User: The target is a protease inhibitor I42 family protein.

Target sequence: MRRFLCCCIAAFGLSPNCWADKVLTQLEHQKTVVLKPKESLTVKLPTNPSTGYLWFLESSDTQADTLQLTQDWKFIPRDKNQRQPIGDTTWRFTAKQAGEVTLRFIYRKPWQGPEIEPLDIREYRLVVSEQG

Starting minibinder: QPPEESLDGEYQSAAVIDVDDPDDPETILAAVAEYLREEGDDPVPLFLSQGDRQVVAQARVDGDRVDVLISRQDRRGRITRQVATLPRAAVRQ

In silico complex, binder last:
Amino acid sequence: MRRFLCCCIAAFGLSPNCWADKVLTQLEHQKTVVLKPKESLTVKLPTNPSTGYLWFLESSDTQADTLQLTQDWKFIPRDKNQRQPIGDTTWRFTAKQAGEVTLRFIYRKPWQGPEIEPLDIREYRLVVSEQG
Amino acid sequence: QPPEESLDGEYQSAAVIDVDDPDDPETILAAVAEYLREEGDDPVPLFLSQGDRQVVAQARVDGDRVDVLISRQDRRGRITRQVATLPRAAVRQ
């Protein structure tokens, strides 16, 4: 006997459903992404840490008023059974007030001084719009 | 497109290790020392995790010392780096 899925209505301002993040990868470099307030965004960048290179968020112009970092960066191995994982470095943000933010991520060795140029860069322009 | 680094015969483990407090430098150094004693002396990144929090530690052997670079990124995206030192003897047992 099959069950029919019945859609339940949330009572007060709380969604019962999981919200899917917008996800940015290396493929969206230099693209503009529009968010509404309270939407979440995940940036997910492929990383091979055995090379000594890691992704870091560089932009300090990101204001918590427009876009709030809600998860510290985290490396997630694609295969956690491997001893040498290739994986993704991730950040999660929540859109707050209307505005524009440019996120800039740099791929560099942590031991290198600040004048050494990053091996790679990913930039994203984010527009938070209250018009819904 | 993944990096083109060769992995044939050079097997280095970037480990994700669960720890009680990734904000405590003594916890970090103990985990690094234990890893180097068990797994060898390759200077690979160690990701020290508790729940959703993670720091990265990267060891570099320098003579009779092991320098450990601890990198964190705070909620504003600022990177903080701290260098701590272990004696080489701490990782040989």

All structures and outcomes here are computed predictions, not measurements.

The first trial is Q58Y+R60L+Q73K. Binder Q58 and R60 rest on target W111, while Q73 touches target W73 and hydrogen-bonds to W91 and the L57 backbone. Would this be a step backward?

Advisor: Yes, predicted binding worsens. No reliable pose emerges, so contacts cannot explain why. The starting design remains the parent, the best so far.

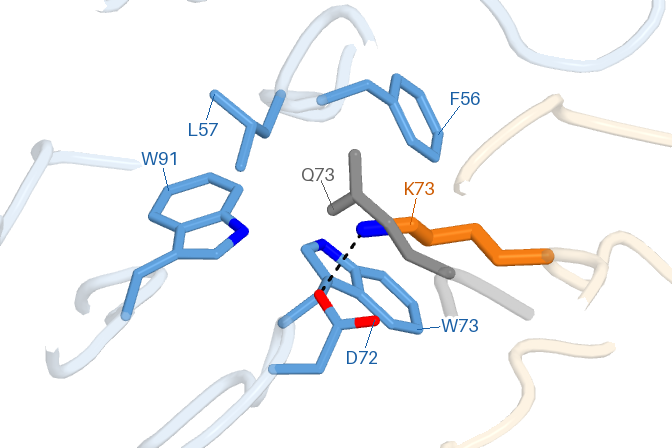
Q73K near target L57, W73 and W91, with the old side chain gray, the new orange and target residues blue. In every panel, a dashed line is a polar contact in that particular model; the text goes by what most predictions agree on, which may be fewer bonds.

User: Binder E4 has no steady contact, L7 brushes target N48, Q84 and I86, and S71 grazes target W73 and P110. Does E4L+L7F+S71V leave affinity intact?

Advisor: Predicted affinity actually rises greatly, making this the parent. The pose shifts: V71 packs against target F56 and P110, L4 and F7 brush target W111, and binder D8 forms a salt bridge with target K109. Valine probably suits that nonpolar patch better than serine, though its effect is not isolated.

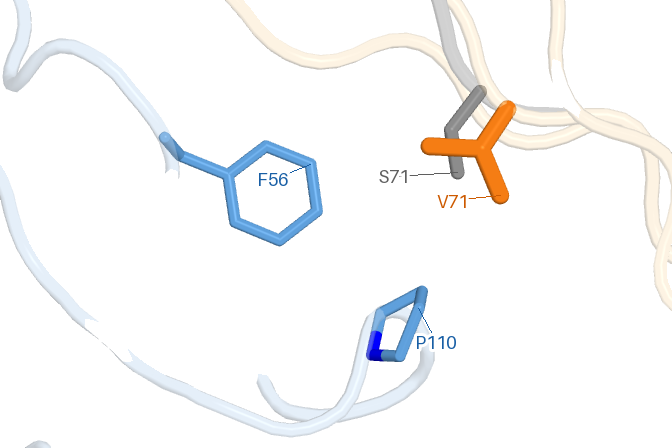
S71V beside target F56 and P110.

User: Binder G9 skims target T51, G52 and K109. Q54 lies against target K74 and F75, hydrogen-bonding to the latter's backbone, and R75 bonds to the target's L69 backbone. True or false: G9A+Q54I+R75K would cost some binding.

Advisor: True, much of the predicted binding is lost. The pose is uncertain, but isoleucine cannot make glutamine's side-chain hydrogen bond, which may contribute.

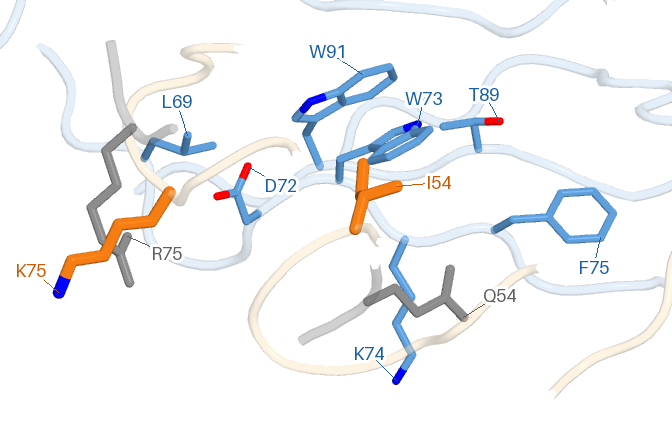
Q54I+R75K laid onto the parent's pose, near target L69, K74 and F75.

User: Binder loop residue A14 touches target P85 and shares a backbone hydrogen bond with R83. Strand residue Q58 now meets target P110. Is A14V+Q58W bad news for binding?

Advisor: No, good news: predicted binding rises, and both mutations carry forward. V14 keeps alanine's contacts and adds target P49, S50 and Q84, while W58 covers target G52, L54, P110 and W111. Both plausibly bury more nonpolar surface.

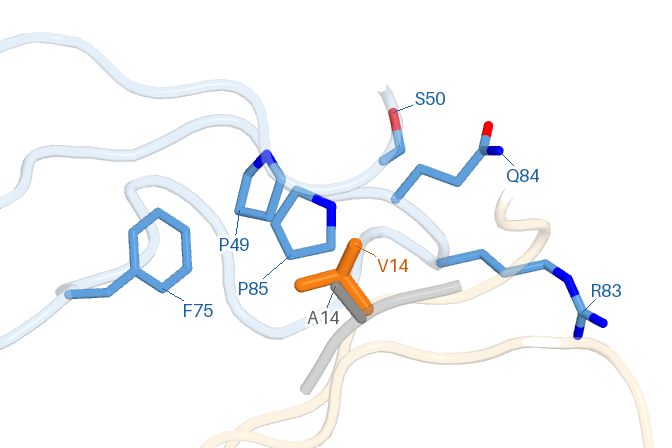
A14V among target P49, S50, R83, Q84 and P85.

User: Binder Q12 has a backbone hydrogen bond to target R83, W58 sits as just described, and A90 has no steady partner. In what direction, if any, would Q12N+W58F+A90D move binding?

Advisor: Upward in the predictions, giving a new parent. F58 retains target L54, P110 and W111, N12 only grazes target R83 and Q84, and D90 stays free. Binder V14 also reaches target F75. The smaller ring may fit more comfortably, but the credit cannot be divided.

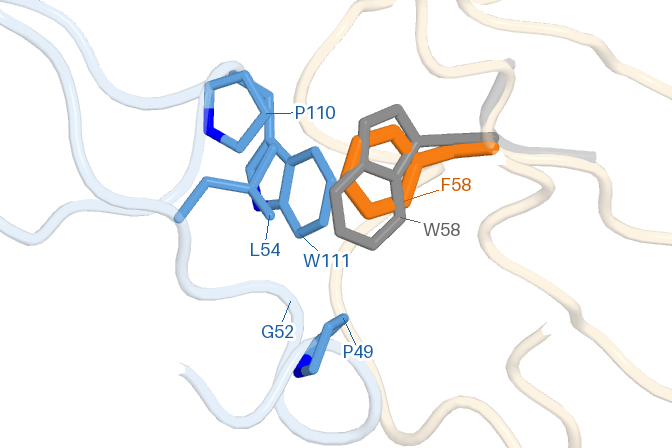
W58F against target L54, P110 and W111.

User: Binder Y11 leans on target S50 and W111, with backbone bonds to S50 and Q84. Would changing it along with those N12 and F58 contacts, in Y11F+N12R+F58L, be a step backward?

Advisor: Yes, modelled binding worsens. L58 keeps only target P110, F11 trades target W111 for G52, and R12 remains peripheral. Reduced packing around target W111 is a likely cause.

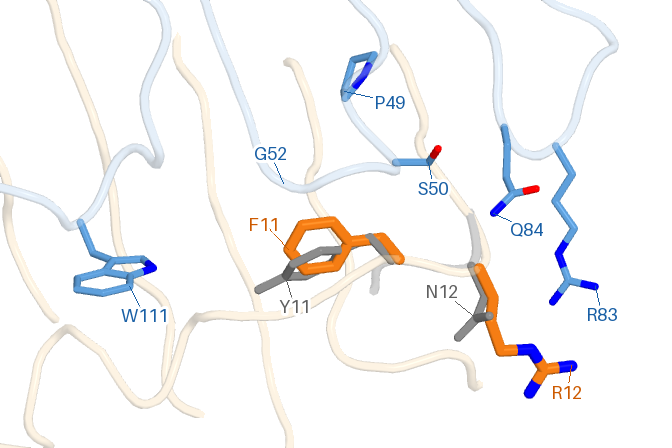
Y11F+N12R near target S50, R83, Q84 and W111.

User: Binder D42 and D52 form salt bridges with target R83 and K74 respectively, and Q54 holds target K74 and F75. Does D42H+D52R+Q54G leave affinity intact?

Advisor: No, predicted affinity drops. H42 hydrogen-bonds to target R83, R52 meets target T70, Q71 and D72, and G54 merely skims target D72 and W73. These contacts apparently cannot replace the salt bridges and glutamine's grip.

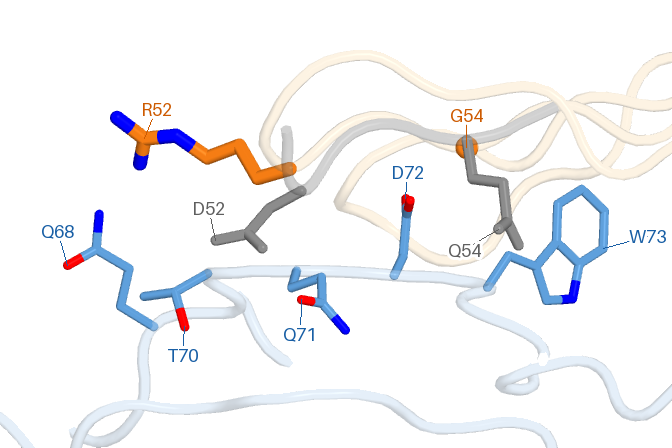
D52R+Q54G near target T70, Q71 and D72, with the parent laid onto the new pose.

User: Binder F47 nestles against target P49, L54 and F75. E39 has a backbone bond to target R83, and D74 brushes target D72. True or false: E39D+F47L+D74H would cost some binding.

Advisor: True, predicted binding falls. L47 reaches only target F75, D39 loses the bond, and H74 has no lasting contact. Leucine may be too small to span this hydrophobic patch.

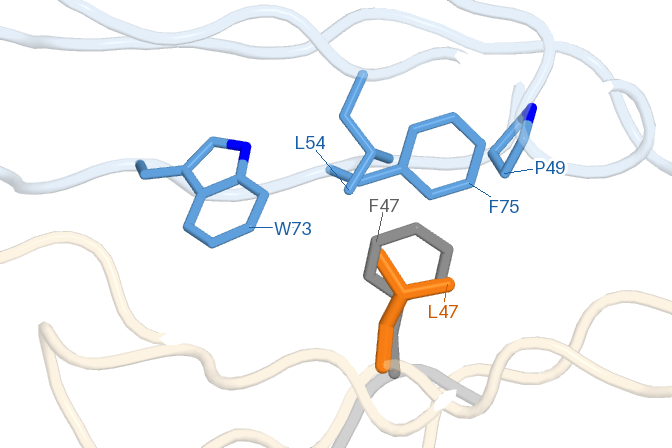
F47L beside target P49, L54 and F75.

User: E10K+F47S+D74E changes F47 and D74 at those same sites, plus binder E10, which grazes target S50. Is that bad news?

Advisor: Yes, predicted binding suffers badly. The pose shifts, S47 and K10 lack steady contacts, and E74 just brushes target D72. A small polar serine probably cannot replace the ring's packing.

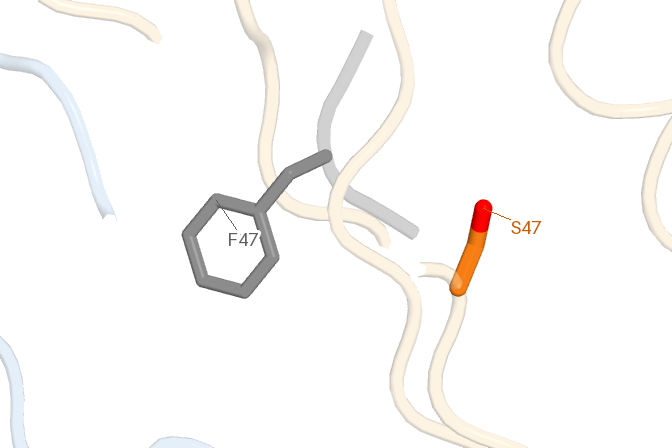
F47S, with the parent laid onto the new pose.

User: Binder N12 skims target R83 and Q84, F47 spans its hydrophobic patch, and R60 now lacks a partner. Which way, if any, would N12R+F47L+R60I move binding?

Advisor: Sharply downward, as modelled. L47 again keeps only target F75, R12 gains a backbone bond to target Q84, and I60 stays free. Binder F7 and D8 also stop packing against target W111, which may compound the loss at position 47.

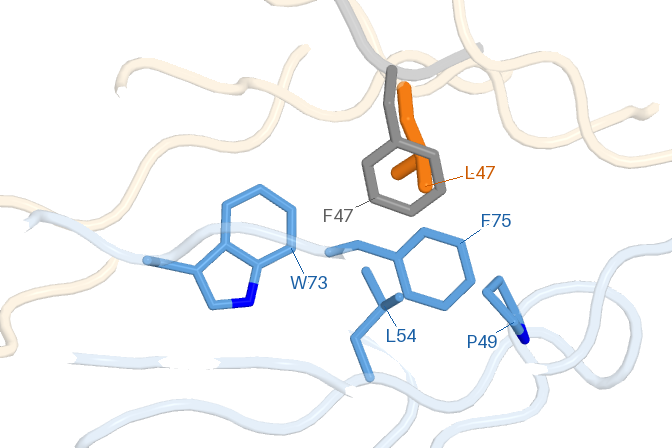
F47L near target P49, L54, W73 and F75.

User: Binder V16 touches target F75 and P77, Q73 meets target F56, L57 and W73, and R75 holds target L69. Would V16I+Q73K+R75N be a step backward?

Advisor: No, predicted binding more or less stands still, so the parent stays. I16 keeps valine's contacts, N75 disengages, and K73 forms a salt bridge with target D72, perhaps offsetting the lost contacts.

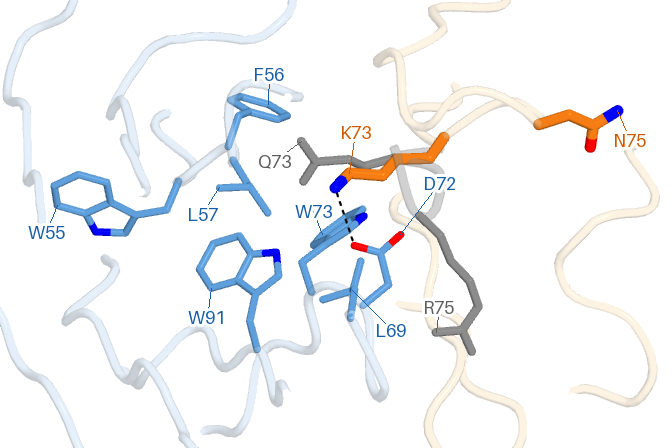
Q73K+R75N near target L57, L69 and D72.

User: Binder Y11 contacts target S50, Q84 and W111, and F58 covers target L54, P110 and W111. T80 has no steady contact. Does Y11F+F58G+T80E leave affinity intact?

Advisor: No, computed affinity drops steeply. In a shifted pose, F11 keeps only target W111, and neither G58 nor E80 engages. Glycine removes the ring and may loosen the strand, though Y11F could also contribute.

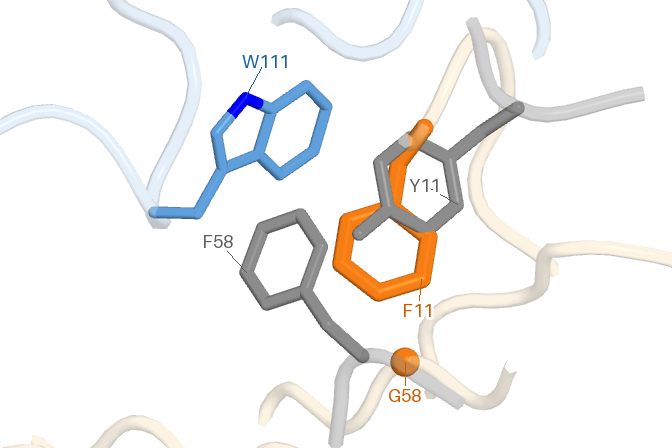
Y11F+F58G near target W111, with the parent laid onto the new pose.

User: Binder S13 rests on target R83, and F47 on target P49, L54 and F75. True or false: S13W+F47W would cost some binding.

Advisor: True, and the predicted loss is large. The pose shifts, W13 loses contact, and W47 lies against target F75, P77 and K80. Tryptophan may be too bulky at either position.

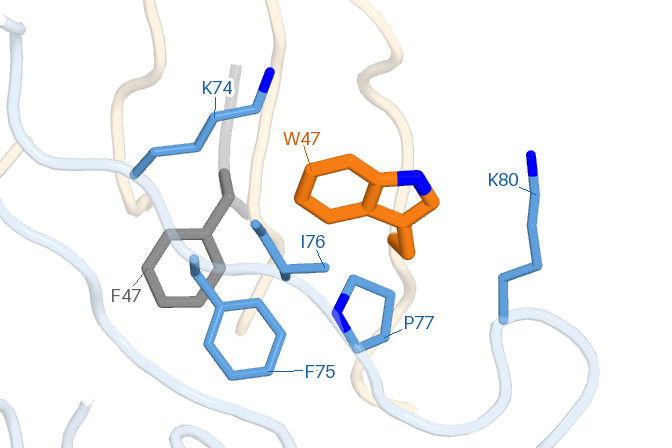
F47W near target F75, P77 and K80, with the parent laid onto the new pose.

User: F47Y+R78K alters that same ring and binder R78, which has no steady partner. Bad news for binding?

Advisor: No, the prediction is neutral, and the parent is kept. Y47 holds target P49 and F75 but not L54, and K78 stays free. A similarly sized aromatic ring seems sufficient.

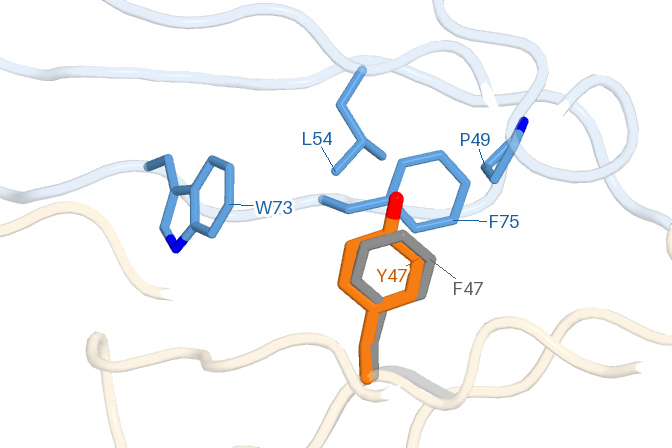
F47Y beside target P49, L54 and F75.

User: Binder E39 and D42 both engage target R83, and R76 forms a salt bridge with target D61. In what direction, if any, would E39R+D42P+R76L move binding?

Advisor: Predicted binding stays about level, leaving the parent in place. R39 and P42 lose contact, and L76 only brushes target S59. The lost polar interactions may be worth little because water competes for them.

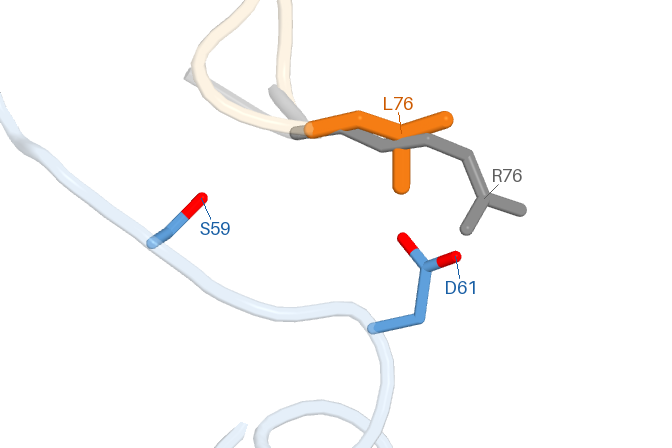
R76L near target S59 and D61.

User: Binder D8 pairs with target K109 and both packs against and hydrogen-bonds to W111. G9 grazes target S50 and T51. Would D8F+G9Y be a step backward?

Advisor: Yes, predicted binding worsens greatly. F8 touches target G52 and W111 without the polar bonds, Y9 finds no partner, and binder Y11 leaves target W111. Losing aspartate's charge, glycine's flexibility or both may unsettle this loop.

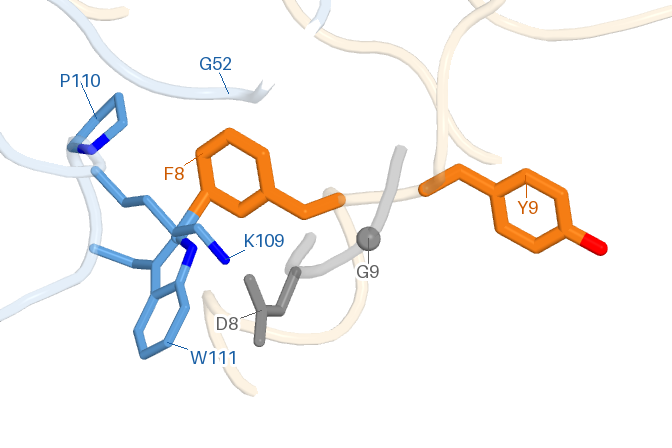
D8F+G9Y near target G52, K109 and W111.

User: Which design ranks best overall, and what does this target want?

Advisor: The fifth trial's design, carrying E4L+L7F+Q12N+A14V+Q58F+S71V+A90D, ranks far above the start and has a confidently predicted interface.

Its sequence: QPPLESFDGEYNSVAVIDVDDPDDPETILAAVAEYLREEGDDPVPLFLSQGDRQVVAFARVDGDRVDVLIVRQDRRGRITRQVATLPRADVRQ

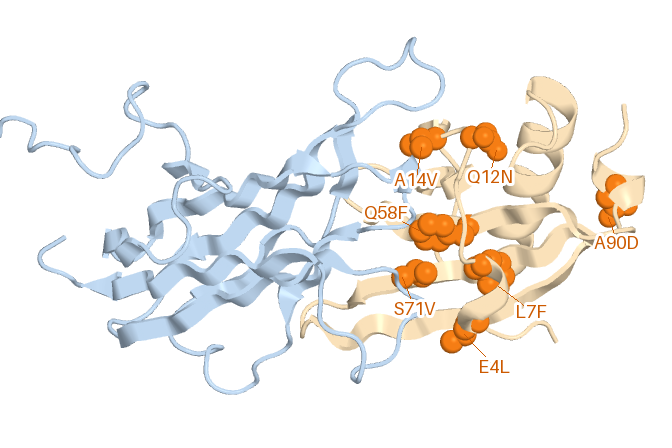
The final complex, with the target pale blue, the binder pale orange and side chains that differ from the start as orange spheres.

The predictions favor well-sized nonpolar side chains on the binder's strands: phenylalanine or tyrosine at 47 against target P49 and F75, phenylalanine at 58 against target L54, P110 and W111, and valine at 71 against target F56 and P110. In the binder's early loop, they favor V14 against target P49 and P85, with F7 and Y11 around target W111.

They also favor keeping binder D8 and D52 acidic, opposite target K109 and K74, and Q54 hydrogen-bonded to the target's F75 backbone. Binder positions 39, 42, 73, 75 and 76 appear more tolerant.

Because the mutations come in groups, each preference is an inference. With that caution, the predictions argue against leucine, serine or tryptophan at binder position 47, leucine or glycine at 58, aromatic rings at 8 and 9 together, and removing the amide at 54.